# Minibinder mutations against a bacterial putative pterin-4-alpha-carbinolamine dehydratase

The target is a putative pterin-4-alpha-carbinolamine dehydratase from bacteria.

Target sequence: MSNLGQQSCSACSADAPQVTDAEKQTLLKDVPEWQLIVQDGEEQLQRVFTFKNFVQAQAFTNKVADLAEEEGHHPAILLEWGKATVRWWTHKIGGLHKNDFIMAARTDELY

Starting binder: SAAARRRAARRRAVVAAAADLGRRLQRALRGDDPPPGVTVIIRLNDPDGPGAVATVRAPGVPNPYEYYDDDDNAVLKRRVN

Predicted complex (target, then binder):
């Protein structure tokens, strides 16, 4: 039962704290198909979305890009034949903010 | 704002150009099957960089292609060394 997808991103200063381990566990319940990963020492949320072919994965990628512009928070996307891998994190704090979980939930709604 | 809309349009153009090149290259590598093949890496989250960068890699091409915007609203393509 998640309402993260109904929320909007909030402003995040460069000195904002990253989400705590307890907060991550709570927030992940709203986005259970996303995985926590570490890349270059920075925590990120990642989910792989699958499709029948490249064109369908491309269409999803375009929707995620539009969402990013709407919310003013932007991801990295790896587009391949039949899949799109989306990563969310907050660059200025070097890790995860609640906004990243909000965007993950909103990304799920595009699928 | 007008400036925000122009930035959004440029980001979408970078994504579209890179994905379209990826699609064309993937088709040239043989059809609908999911071969090891073209990847399109899209980074939209660099607030200190040129905005949006998309990289297209294909098997047998030693240097990737890179799409990015510049301050003149152009979508540039270059082969990265």
């Amino acid at each position: 039962m998640s309402n993260l997808g109904q929320q909007s991103c909030s402003a995040c200063s460069a000195d904002a704290p990253q989400v705590t381990d307890a907060e991550k566990q709570t927030l992940l319940k709203d986005v259970p198909e996303w995985q926590l990963i570490v890349q270059d020492g920075e925590e990120q949320l990642q989910r792989v979305f699958t499709f029948k072919n490249f064109v369908q994965a491309q269409a999803f990628t375009n929707k995620v890009a539009d969402l990013a512009e709407e919310e003013g928070h932007h991801p990295a996307i790896l587009l391949e034949w039949g899949k799109a891998t989306v990563r969310w994190w907050t660059h200025k704090i070097g890790g995860l903010h609640k906004n990243d979980f909000i965007m993950a939930a909103r990304t799920d709604e595009l699928y | 704002s007008a400036a925000a809309r122009r930035r959004a349009a440029r980001r979408r153009a970078v994504v579209a150009a890179a994905a379209d090149l990826g699609r064309r290259l993937q088709r040239a590598l043989r059809g609908d099957d999911p071969p090891p093949g073209v990847t399109v890496i899209i980074r939209l989250n660099d607030p200190d960089g040129p905005g949006a960068v998309a990289t297209v890699r294909a098997p047998g091409v030693p240097n990737p292609y890179e799409y990015y915007d510049d301050d003149d609203n152009a979508v540039l393509k270059r082969r990265v060394n």

All structures and changes in binding described here are computed predictions, not measurements.

## D32G

Mutating the starting binder with D32G greatly reduces predicted binding. D32 lies in a loop without lasting target contact, yet the mutant cannot be placed reliably on the target. The contacts do not explain this, though glycine may make the loop too flexible. The starting design remains the baseline.

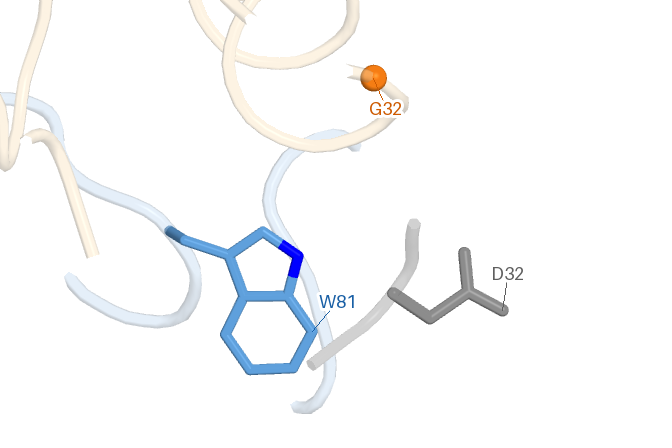
D32G, overlaid on the earlier pose near target W81, with the old side chain in gray, the new residue in orange and the target in blue. In every panel, a dashed line is a polar contact in that particular model; the text follows the consensus of the predictions, so the two can differ.

## A8R and P34Y

Together, A8R and P34Y make the modelled interaction much weaker. In the baseline, A8 on the binder's first helix touches target E69, and loop residue P34 rests against target W81. Arginine could in principle pair with glutamate, and tyrosine with tryptophan, but no credible complex emerges. Either larger side chain could be responsible.

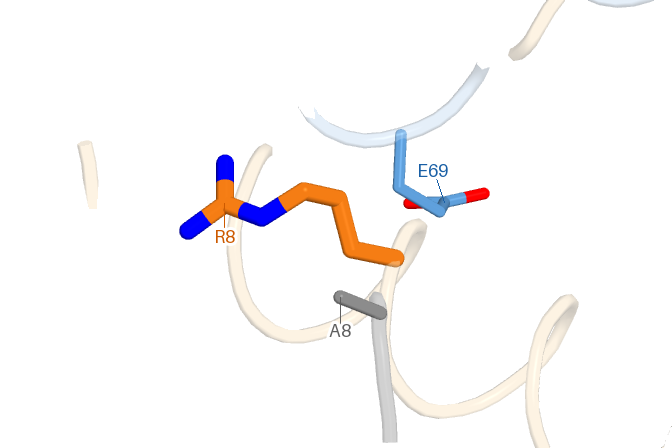
A8R beside target E69.

## I42Y and N45Y

Predicted binding falls sharply with I42Y and N45Y. I42, in the binder's first strand, lies against target I77 and shares a backbone hydrogen bond with it, while N45 in the following loop meets target H74 and W89. The mutant has no dependable bound arrangement. Added bulk may disturb the strand pairing, but the two effects cannot be separated.

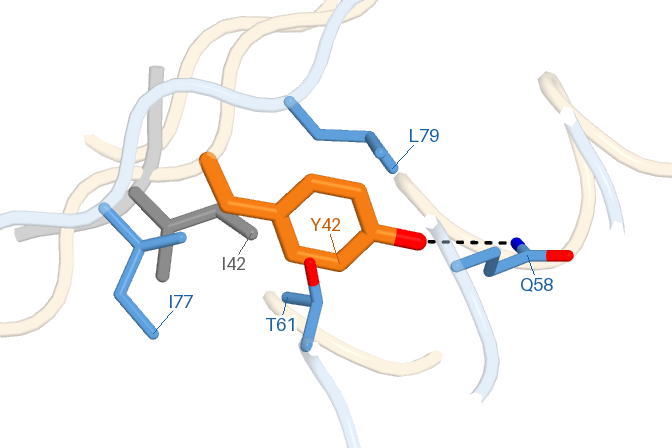
I42Y among target Q58, T61, I77 and L79.

## Q26A and L44F

The mutant carrying Q26A and L44F is also predicted to bind far more weakly. Q26 on the baseline's helix touches target W81. L44 on its strand contacts target A65, H74 and P75, with a backbone hydrogen bond to P75. The mutant's position is too uncertain to show which contacts suffer, so neither mutation can be blamed alone.

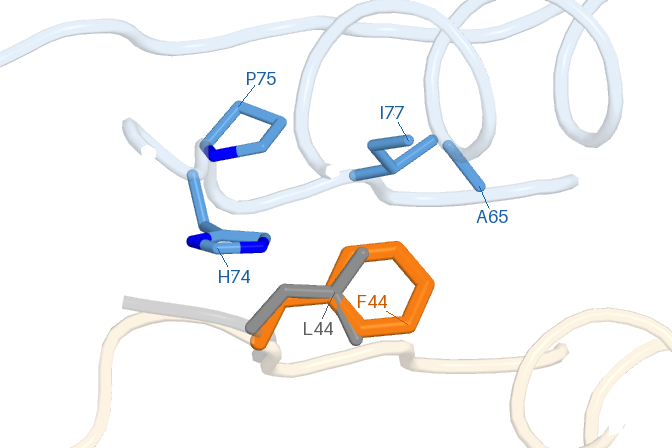
L44F with target A65, H74, P75 and I77.

## A19L

A19L improves predicted binding. Alanine at this helix position reaches only target Q58, whereas leucine also reaches T61, about a turn along the target helix. The longer nonpolar side chain probably fills space between the two helices.

Elsewhere, binder D46 gains a hydrogen bond to the backbone of target H74, while binder A8, R23 and I42 lose their packing against target E69, F54 and I77, respectively. A19L is carried forward as the new baseline.

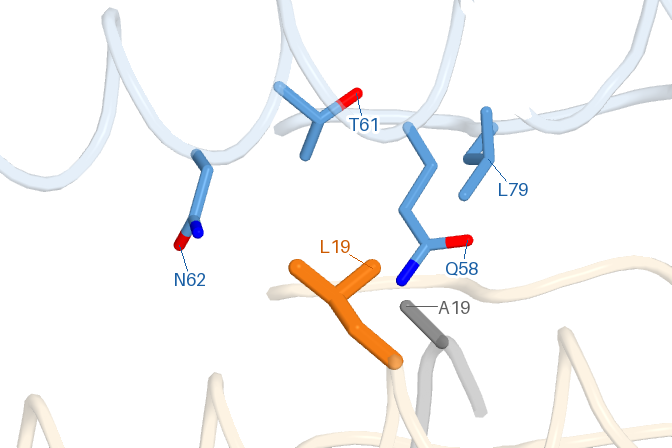
A19L among target Q58, T61, N62 and L79.

## V40Y

With V40Y, the modelled interaction gets much weaker. V40 on the binder strand sits against target L79, and their backbones are hydrogen-bonded. With tyrosine, the binder finds no well-defined placement. Compact, beta-branched valine suits a strand, and a phenol ring may be too large for this site.

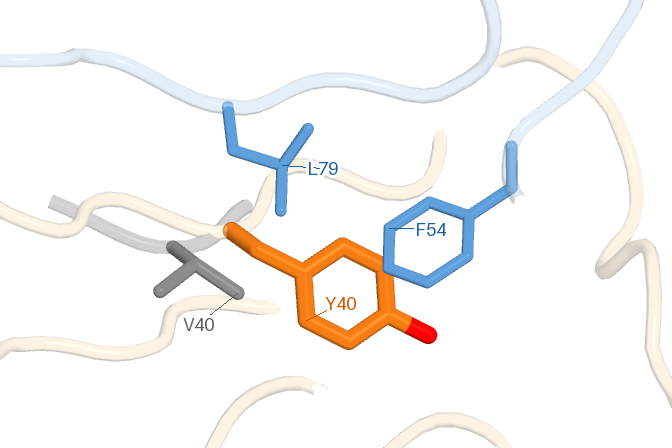
V40Y near target F54 and L79.

## R23E and G31D

Combining R23E with G31D greatly reduces predicted binding. Binder R23 leans from the helix onto target Q58, and loop residue G31 has no persistent partner on the target. The mutant yields no trustworthy complex. It both reverses a charge and restricts the loop backbone, and this comparison alone cannot tell which matters.

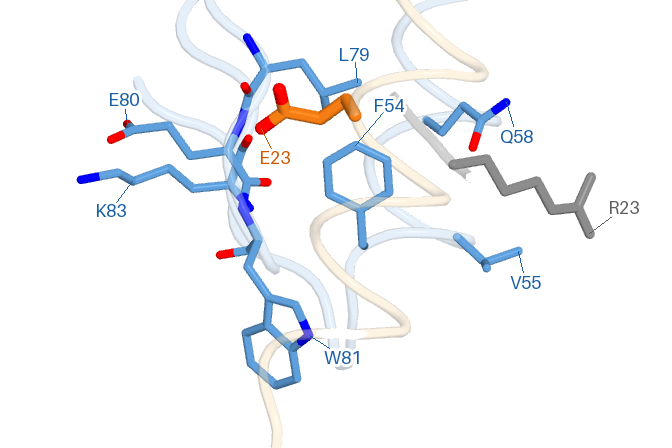
R23E, overlaid on the earlier pose, with target residues including F54, V55, Q58 and W81.

## I42F

I42F leaves predicted binding far below the baseline. There, binder I42 retains its backbone hydrogen bond to target I77, but the mutant cannot be positioned with confidence. Both aromatic replacements at this position accompany large losses, suggesting that a ring fits poorly beside the paired strands.

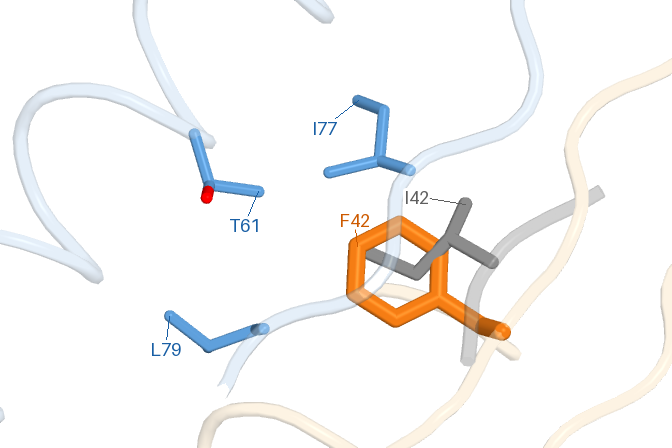
I42F with target T61, I77 and L79.

## R11H

A much weaker modelled interaction follows from R11H. Binder R11 extends from the helix along target E69 and H74, forming a salt bridge with the former and a hydrogen bond with the latter. Histidine is shorter and mostly neutral, which may explain why the mutant lacks a convincing binding mode.

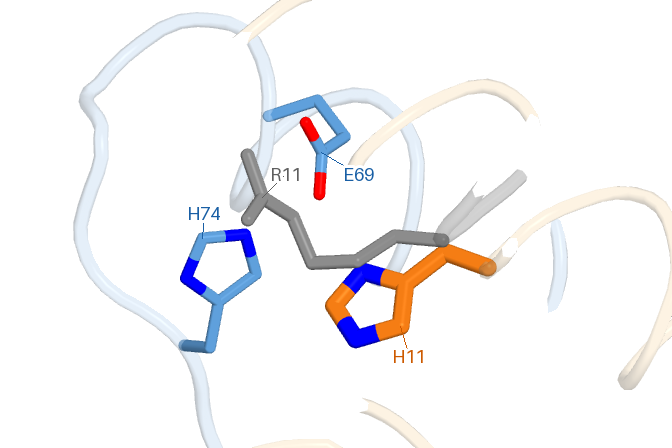
R11H facing target E69 and H74.

## L44Y

L44Y greatly improves predicted binding. Tyrosine keeps leucine's contacts with target H74 and P75, although the backbone hydrogen bond to P75 disappears. Its broad ring plausibly covers these two cyclic side chains better. Binder R12 gains contact with target E69 and binder I42 again nestles against target I77, while binder V15 leaves target A65.

Since a ring fits here, aromatic bulk alone cannot explain the loss with Q26A and L44F. The baseline now carries A19L and L44Y.

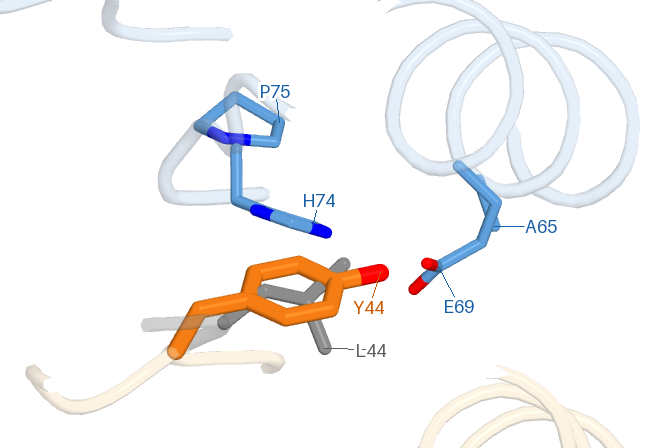
L44Y with target A65, E69, H74 and P75.

## R23E

On its own, R23E leaves predicted binding essentially unchanged. Glutamate preserves the contact with target Q58 and adds a hydrogen bond to it, and binder R12 gains one to the backbone of target N62. These bonds bring no clear benefit, so the baseline keeps R23. The tolerated charge reversal points toward G31D as the cause of the earlier loss, although the baselines differ.

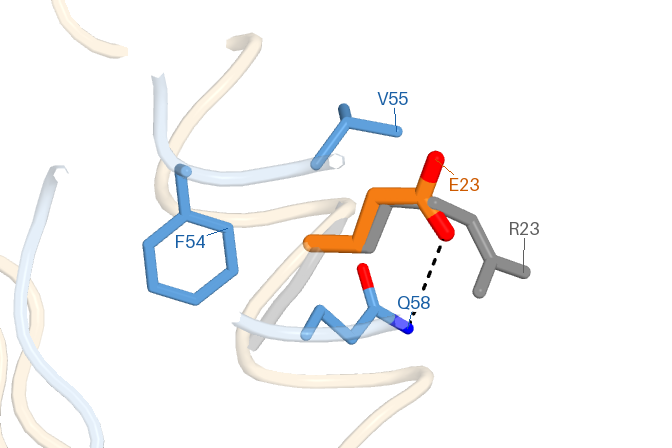
R23E near target F54, V55 and Q58.

## R12N and V38H

The modelled interaction weakens drastically with R12N and V38H. In the baseline, R12 lies along target A65 and E69, hydrogen-bonds to N62 and forms a salt bridge with D66. Binder loop residue V38 touches target F54. The mutant has no reliable placement, which could reflect lost positive charge beside an acidic patch, a polar ring against phenylalanine, or both.

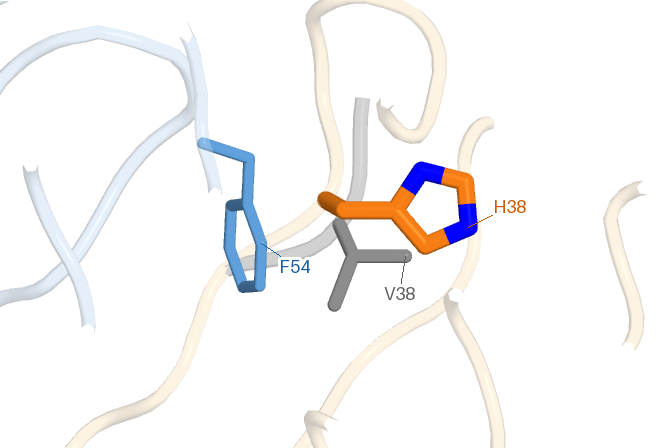
V38H beside target F54.

## Q26A

Q26A alone reduces predicted binding. Glutamine spans target F54 and W81, whereas alanine reaches only F54. Binder P36 picks up a contact with W81, apparently without making up the difference. A longer side chain seems useful for covering this aromatic patch, and Q26 stays.

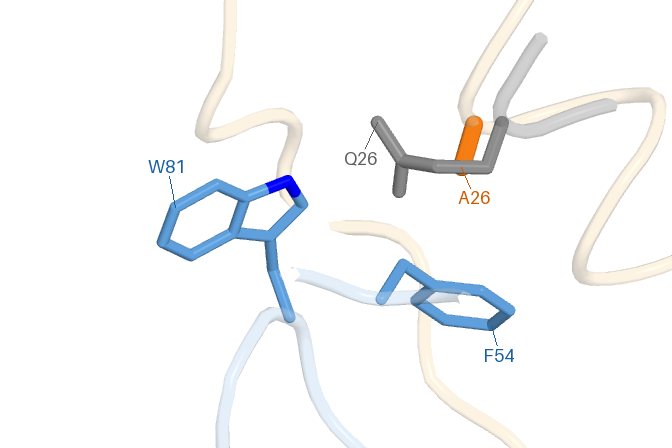
Q26A with target F54 and W81.

## P34I

Predicted binding is about the same with P34I. Proline rests on target W81, but isoleucine only grazes it, and binder Q26 loses its contact with that tryptophan. Meanwhile, binder D32 gains contact with target V55 and a backbone hydrogen bond to W81. The gains and losses appear to cancel, and the mutation is not kept.

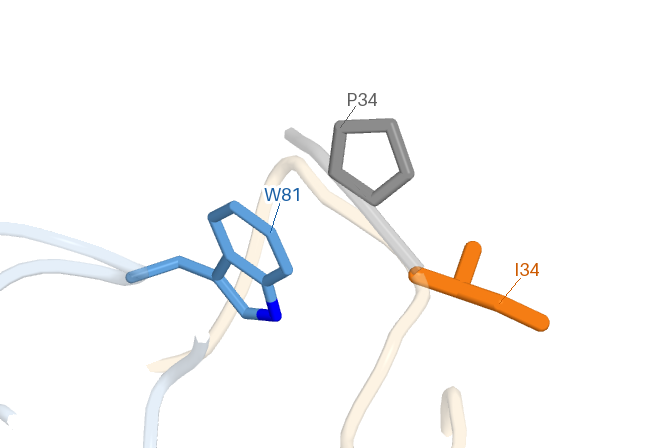
P34I beside target W81.

## R11T

R11T sharply reduces predicted binding. The mutant's location on the target is uncertain, and threonine seems too short to reproduce arginine's hydrogen bond to target H74. It also lacks the charge for a salt bridge with target E69. Together with R11H, this suggests that length, positive charge or both matter here.

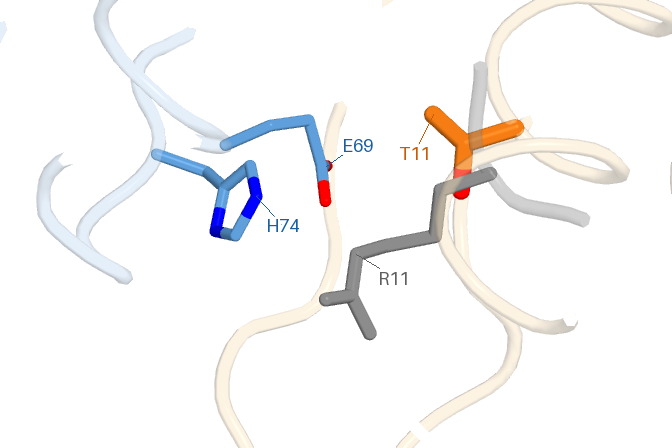
R11T facing target E69 and H74.

## P34E and P36S

The modelled interaction gets stronger with P34E and P36S. Where P34 lay against target W81, E34 makes a backbone hydrogen bond to it. S36 just brushes W81, whereas P36 had no consistent contact. Binder D32 also gains a backbone hydrogen bond to W81, binder T39 meets target L78, and binder I42 loses its packing against target I77.

Removing the prolines may let the loop settle around the tryptophan, but neither mutation can be credited alone. Both join the baseline.

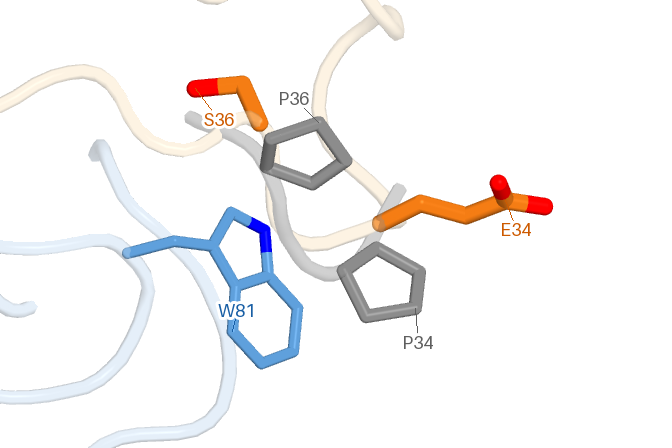
P34E and P36S near target W81.

## E34W and Y44Q

Pairing E34W with Y44Q causes a large drop in predicted binding. W34 loses the hydrogen bond to target W81 and finds no stable partner. Q44 still touches target H74 and restores the backbone hydrogen bond to P75, but no longer packs against that proline. Binder D46 also separates from target H91. Either mutation could drive the loss, and the recovered hydrogen bond does not offset it.

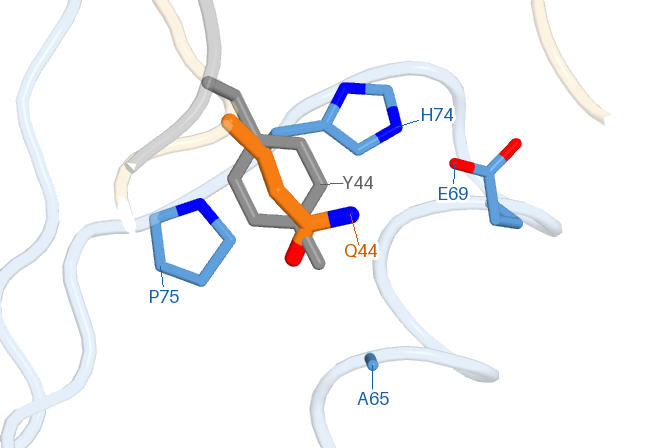
Y44Q with target A65, E69, H74 and P75.

## Q26R and G37P

Q26R with G37P makes the modelled interaction far weaker. R26 touches target F54 as glutamine did, and loop position 37 has no sustained contact in either design. However, the binder shifts, and its L19, R23 and T39 lose contact with target T61, Q58 and L78, respectively. Proline may distort the loop or arginine may displace the helix; the pair leaves this unresolved.

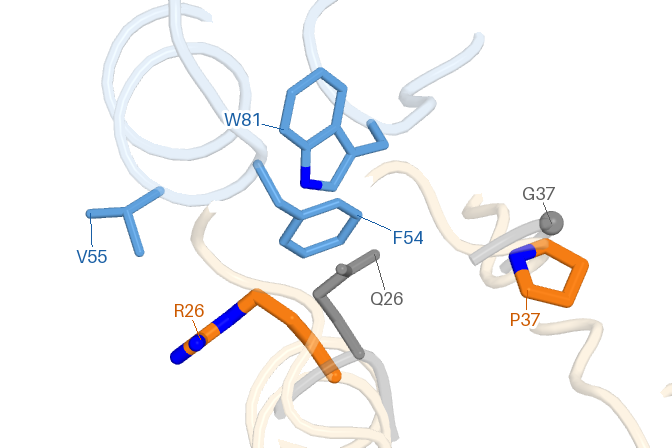
Q26R and G37P near target F54, V55 and W81.

## P47Y

P47Y makes no appreciable difference to predicted binding. Neither the baseline's proline nor the new tyrosine holds a target contact from this loop position, so the added ring probably goes unused. Binder P50 gains contact with target H74 without evident benefit, and the baseline keeps P47.

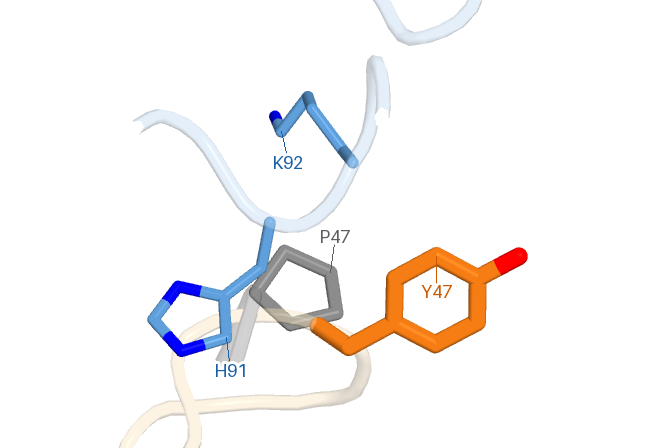
P47Y near target H91 and K92.

## A19L, P34E, P36S and L44Y together

The best design overall carries A19L, P34E, P36S and L44Y. Its predicted binding is greatly improved over the start, and its interface is modelled with confidence.

Final binder: SAAARRRAARRRAVVAAALDLGRRLQRALRGDDEPSGVTVIIRYNDPDGPGAVATVRAPGVPNPYEYYDDDDNAVLKRRVN

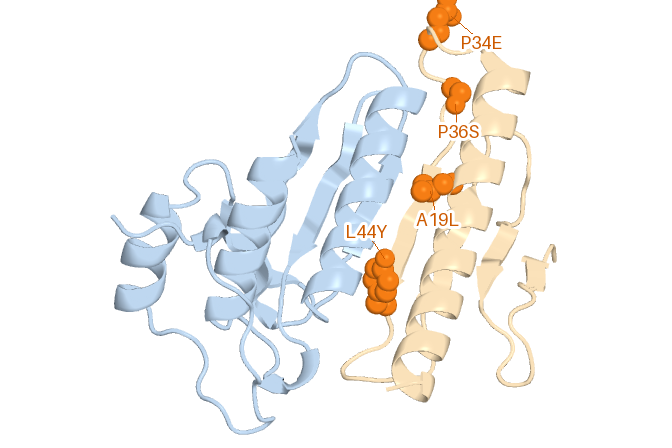
The final complex, with the target in pale blue, the binder in pale orange and the side chains changed by A19L, P34E, P36S and L44Y as orange spheres.

## What this target wants from a binder

The predictions favor a binder strand paired with the target's strand, through backbone hydrogen bonds from V40 and I42 to target L79 and I77. These two binder positions appear to need branched aliphatic side chains, and aromatic rings are best avoided there. Position 44, by contrast, favors tyrosine against target H74 and P75.

On the binder helix, the models favor a long, positive arginine at 11 for target E69 and H74, and nonpolar leucine at 19 against target Q58, T61 and N62. Glutamine is preferred to alanine at 26, beside target F54, while position 23 accepts either arginine or glutamate. Binder R12 and V38, facing target E69 and F54, are worth retaining, though the evidence comes only from their joint replacement.

Near target W81, the predictions favor a binder loop that makes backbone hydrogen bonds, as it does with E34 and S36 together. Loop residues without target contacts are not necessarily free to change: D32G greatly reduces predicted binding, as do the double mutants that replace binder G31 or G37.